# Editing a nanobody against an FtsK gamma domain-containing protein

The target, from a Candidatus Saccharibacteria bacterium: MSENICKNCGHDESKCTFDEVVRRAKELIEAKGVASAALLQRDLKISYAKSAEVLDLLESEGLIGPADGAQPRTVNIS

The starting nanobody: QVQLVESGGGLVQVGGSLRLSCVVSGSIGPFYRMGWYRQAPGKRREMVADIGFFGSIDYAGSVKGRFTISRDNAKKTSYLQMNNVKPEDTGVYYCRLRSQGDYWGQGTQVTVSS

The site spans the target's helical Lys26 to Ala31 and loop residues including Leu63 and Val75 to Ser78. Numbering is sequential along each chain, not by antibody convention. All structures and binding changes here are computed, not measured in the lab.

Each mutant is compared with the parent sequence, the best design so far.

## 1. What does Phe54Tyr + Ser99Ala do?

Predicted affinity decreases sharply, and no reliable pose emerges. In the parent, CDR2's Phe54 nestles against target Ile29, Leu58, Leu63 and Ile64, while CDR3's Ser99 hydrogen-bonds to the backbone of target Glu30 and Gly33. Adding a hydroxyl to a greasy patch or removing one from a polar contact could each be costly.

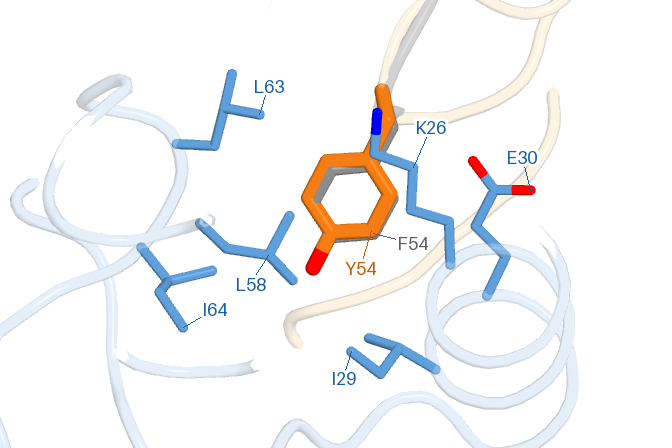
Phe54Tyr on the parent's pose near target Ile29, Leu58 and Leu63, with the old side chain gray, the new one orange and target residues blue. In every panel, a dashed line is a polar contact in that particular model; the text counts only contacts that most of the models share.

## 2. How does Arg33Asn + Ser99Ile fare?

Computed binding goes far down, leaving the pose uncertain. CDR1's Arg33 forms a salt bridge with target Glu30, which neutral asparagine cannot replace. Isoleucine also lacks Ser99's hydroxyl, so both edits may remove polar anchors.

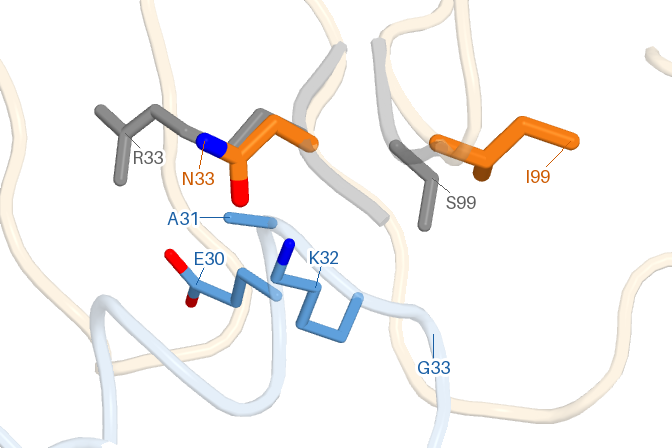
Arg33Asn + Ser99Ile on the parent's pose, beside target Glu30 to Gly33.

## 3. What follows from Pro30Gly + Phe54Ile + Ser99Arg?

Predicted affinity decreases steeply, with no dependable placement. CDR1's Pro30 rests on target Val75, and glycine gives up that surface. The binder also loses its ring at 54 and gains bulk at 99, so the cause cannot be singled out.

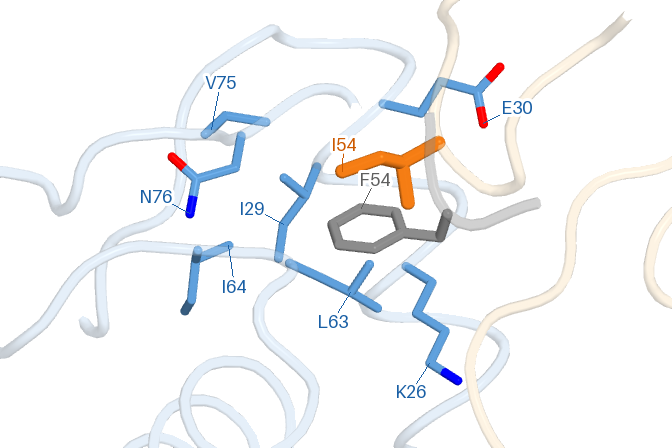
Phe54Ile near target Ile29, Leu63 and Ile64.

## 4. What about Phe31Leu + Arg33Asp?

Computed binding goes down heavily, and the complex is unresolved. CDR1's Phe31 lies against target Ile29, Gly33, Val34, Ala35 and Ile64, a surface leucine may cover less well. Aspartate at 33 could repel target Glu30, which arginine attracts.

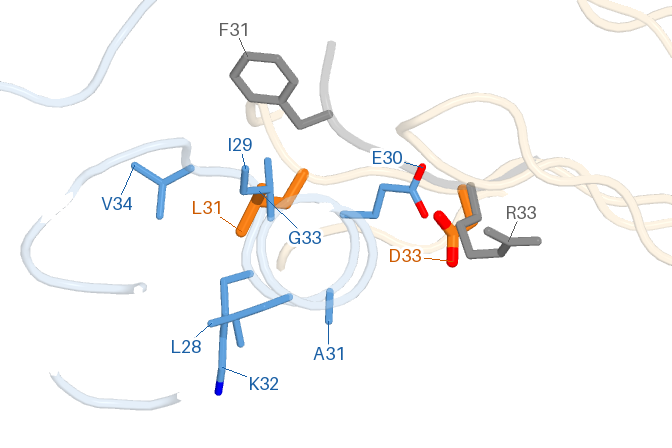
Phe31Leu + Arg33Asp on the parent's pose, beside target Ile29 to Val34.

## 5. What does Pro30Ala + Tyr32Asp + Phe54Tyr bring?

Predicted affinity increases, and this mutant becomes the parent sequence. The pose shifts. Binder residue 30 trades packing on target Val75 for backbone hydrogen bonds with Ser78, plausibly helped by alanine having the backbone NH that proline lacks. Binder residue 32 only grazes target Glu30, before and after.

Tyr54 leaves the hydrophobic patch to lie along target Lys26, Glu27 and Glu30. The binder's Phe31 exchanges target Gly33, Val34 and Ala35 for Glu30, Leu63 and Ile77. Since Phe54Tyr also appears in mutant 1, its companions evidently matter.

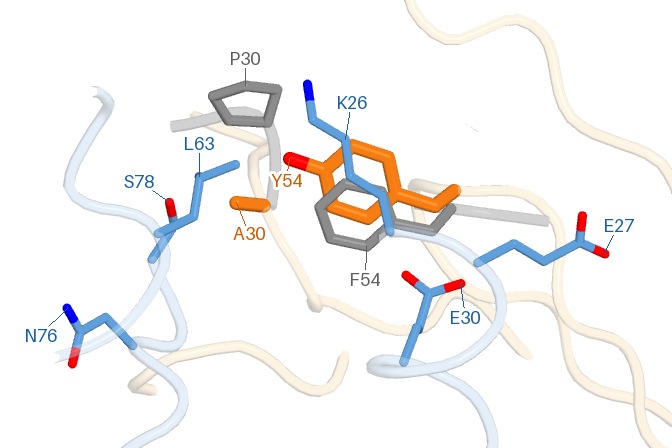
Pro30Ala and Phe54Tyr near target Lys26, Glu30 and Ser78, with the old binder laid onto the new pose.

## 6. How does Arg33His + Tyr54Leu compare?

A large decrease in predicted affinity follows, without a trustworthy pose. The binder's Arg33 now only brushes target Glu30, though its charge may still help. Leucine cannot reproduce Tyr54's flat face against the target helix.

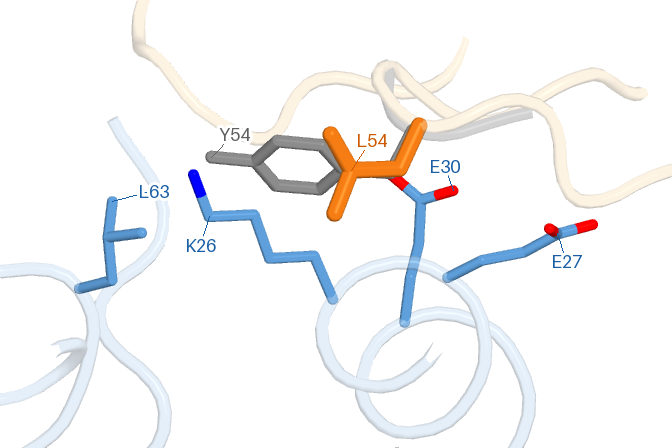
Tyr54Leu on the parent's pose, near target Lys26, Glu27 and Glu30.

## 7. What happens with Gly29Gln + Gly55Asn + Ser56Asn?

Computed binding goes sharply down, and no clear pose forms. The backbones of CDR2's Gly55 and Ser56, plus the serine hydroxyl, hydrogen-bond to target Glu30. Larger side chains may distort this cradle. CDR1's Gly29 has only a glancing contact with target Ser78.

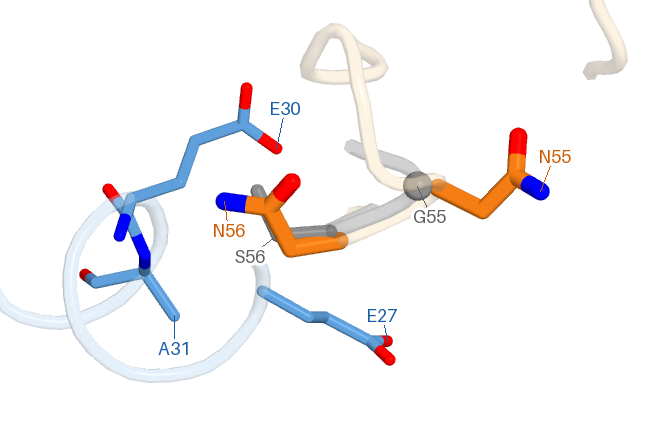
Gly55Asn and Ser56Asn on the parent's pose, near target Glu27, Glu30 and Ala31.

## 8. Where does Phe31Ser + Ser56Arg + Ser99Thr lead?

Predicted affinity decreases greatly, and the binder's position is uncertain. Serine probably cannot replace Phe31's packing on target Ile29, Leu63, Val75 and Ile77. Arginine at 56 complements target Glu30 in charge but may not fit. The binder's Ser99 is now peripheral.

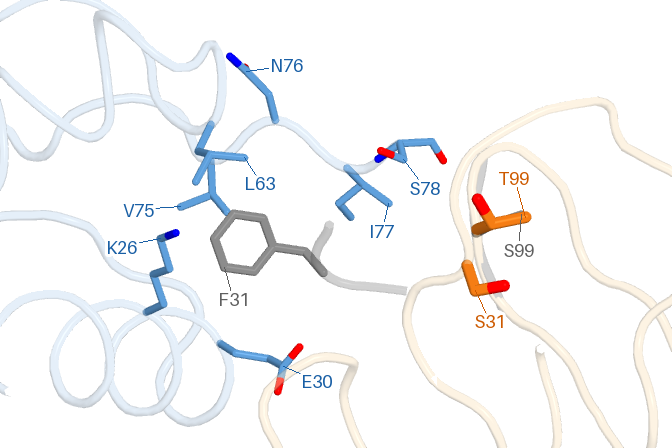
Phe31Ser and Ser99Thr on the parent's pose, near target Leu63, Val75 and Ile77.

## 9. What comes of Gly29Tyr + Phe53Tyr + Ser56Leu?

Computed binding goes a long way down, with no credible pose. CDR2's Phe53 bonds to target Glu30 through its backbone, which tyrosine could preserve. Losing the Ser56 hydroxyl or crowding binder position 29 seems likelier to hurt.

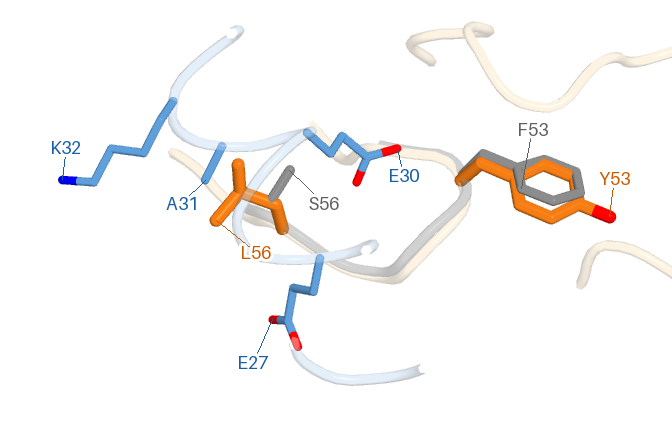
Phe53Tyr and Ser56Leu on the parent's pose, near target Glu30 and Ala31.

## 10. How does Phe31Ile + Tyr54Asn perform?

Predicted affinity decreases drastically, leaving no convincing complex. The binder loses two rings, one against the target's hydrophobic patch and one along its helix. Isoleucine is still greasy, so shape may matter, but the edits are not separated.

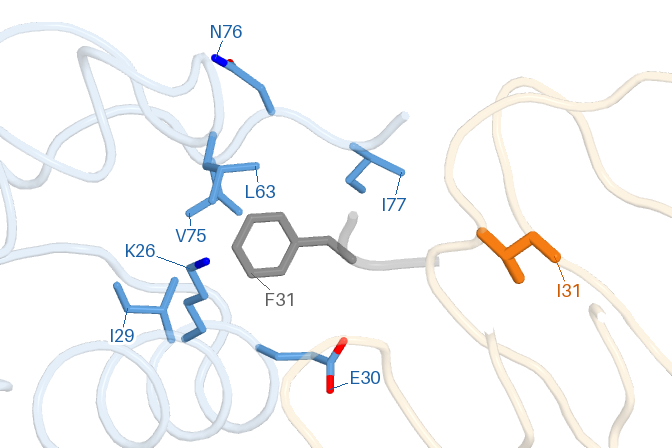
Phe31Ile on the parent's pose, near target Ile29, Leu63 and Ile77.

## 11. What does Phe53Leu + Ser56Thr + Ser99Gly change?

Computed binding goes down steeply, and the pose is unsettled. Binder residues 53 and 56 both hold target Glu30 in the parent, and branching at 56 might disturb them. Glycine at 99 could also loosen CDR3.

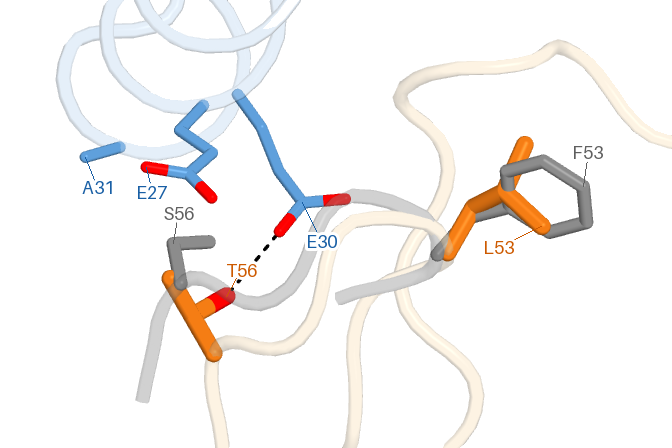
Phe53Leu and Ser56Thr near target Glu27, Glu30 and Ala31.

## 12. What about Ser56Gly + Ser99Ala?

Predicted affinity decreases strongly, with no firm pose. Glycine removes Ser56's side-chain bond to target Glu30 and its packing on Ala31. The binder's Ser99 scarcely reaches target Ile77 and Ser78, but might support its own loop.

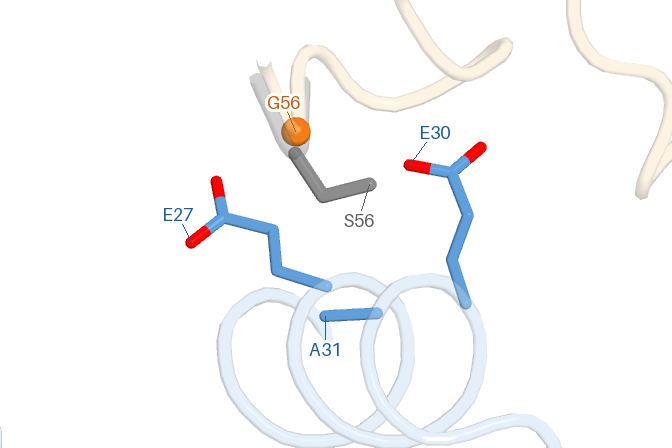
Ser56Gly near target Glu27, Glu30 and Ala31.

## 13. And Ser56Thr + Ser99Ala?

Computed binding goes far down, although a pose is obtained. Thr56 keeps the hydrogen bonds to target Glu30 and packs on Glu27 instead of Ala31. Binder residue 99 stays marginal, and Phe31 loses target Ile77. These modest changes do not explain so large a drop, and Ser99Ala, shared with mutant 12, may contribute.

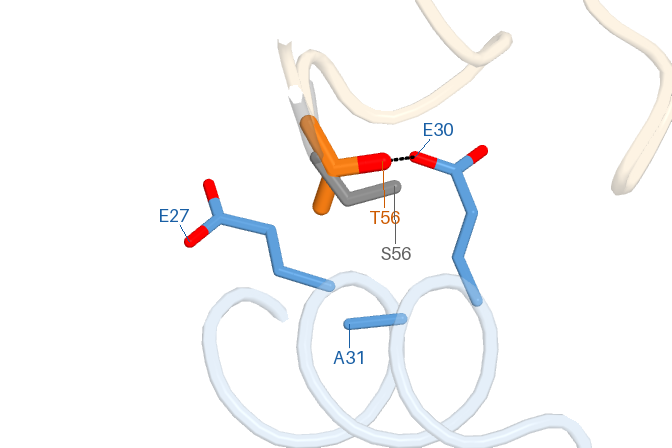
Ser56Thr near target Glu27, Glu30 and Ala31.

## 14. What results from Ala30Ile + Asp32Tyr + Tyr54Phe?

Predicted affinity decreases as the pose shifts toward the starting arrangement. The binder's Ile30 packs on target Val75 and Ile77 but loses the bonds to Ser78, while Tyr32 remains peripheral. Phe54 regains target Ile29, Leu58, Leu63 and Ile64, and Phe31 returns to target Gly33, Val34 and Ala35. Isoleucine has a backbone NH too, so small size at binder position 30, or aspartate at 32, may be what favors the parent's pose.

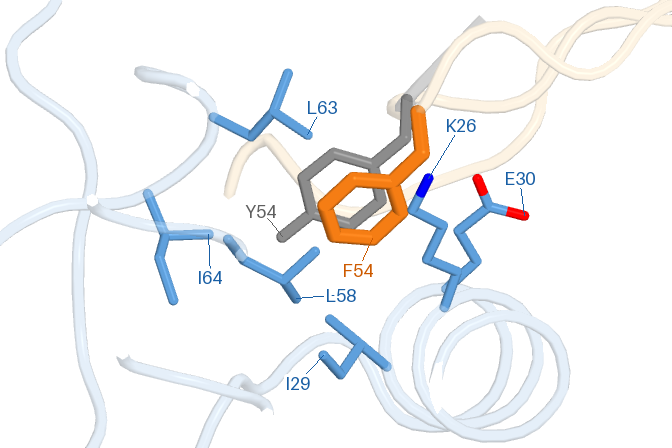
Tyr54Phe near target Ile29, Leu58 and Leu63, with the old binder laid onto the new pose.

## 15. How does Arg33Gly + Tyr54Phe + Gly55Ser fare?

Computed binding goes down sharply, with no reliable placement. Phenylalanine keeps a ring at binder position 54. Serine may strain the turn where Gly55 bonds to target Glu30, and removing Arg33 takes away a nearby positive charge.

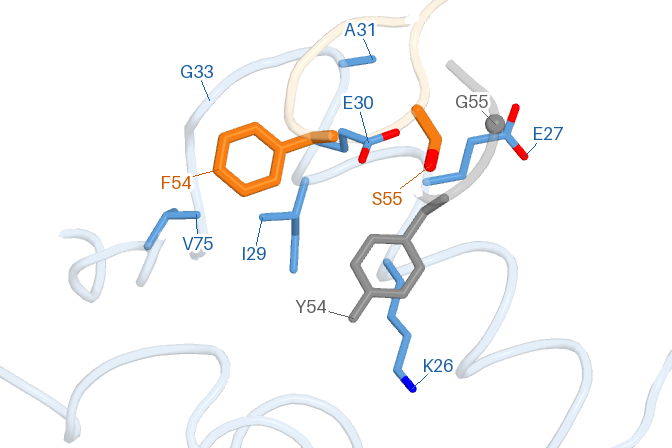
Tyr54Phe and Gly55Ser on the parent's pose, near target Lys26, Glu27 and Glu30.

## 16. What does Tyr54Phe + Gln100Arg do?

Predicted affinity increases, making this mutant the parent sequence. Phe54 keeps its contacts with target Lys26 and Glu30 and swaps Glu27 for Leu63, a natural partner for a nonpolar ring. CDR3's Arg100 retains glutamine's backbone bond and packing with target Ser78 but loses a hydrogen bond to the Ile77 backbone. Arginine's charge might suit this acidic target, yet no salt bridge appears, and neither edit is tested alone.

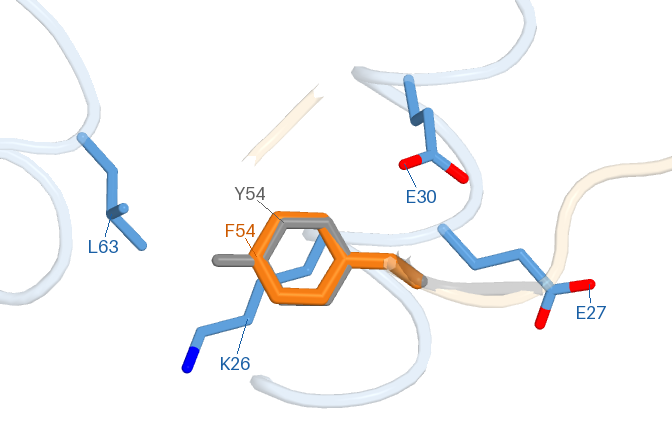
Tyr54Phe near target Lys26, Glu30 and Leu63.

## What this target wants from a binder

Mutant 16 is the best overall, with a confidently modelled interface and far higher predicted affinity than the start. It carries Pro30Ala + Tyr32Asp + Gln100Arg, with Phe54 restored.

Its sequence: QVQLVESGGGLVQVGGSLRLSCVVSGSIGAFDRMGWYRQAPGKRREMVADIGFFGSIDYAGSVKGRFTISRDNAKKTSYLQMNNVKPEDTGVYYCRLRSRGDYWGQGTQVTVSS

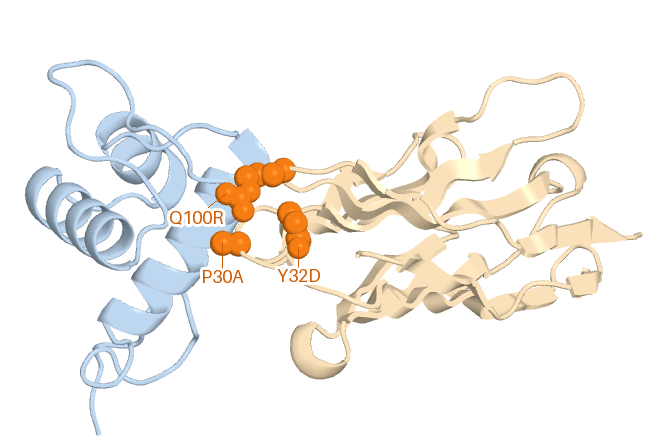
The final complex, with the target pale blue, the binder pale orange and side chains that differ from the start as orange spheres.

The predictions favor a cradle for target Glu30, built from the backbone of binder residues 53 to 56, with glycine at 55 and serine at 56. They favor aromatic rings on the binder at 31, against target Ile29, Leu63, Val75 and Ile77, and at 54, against target Lys26, Glu30 and Leu63. Target Ser78 is held by the backbones of binder Gly29, Ala30 and Arg100, and a small residue at 30, accompanied by Asp32, appears to suit that arrangement.

The predictions argue against removing those rings, adding bulk at binder positions 29, 30, 55 or 56, or replacing Arg33 or Ser99 despite their faint contacts. Every mutant combines edits, so these preferences remain inferences.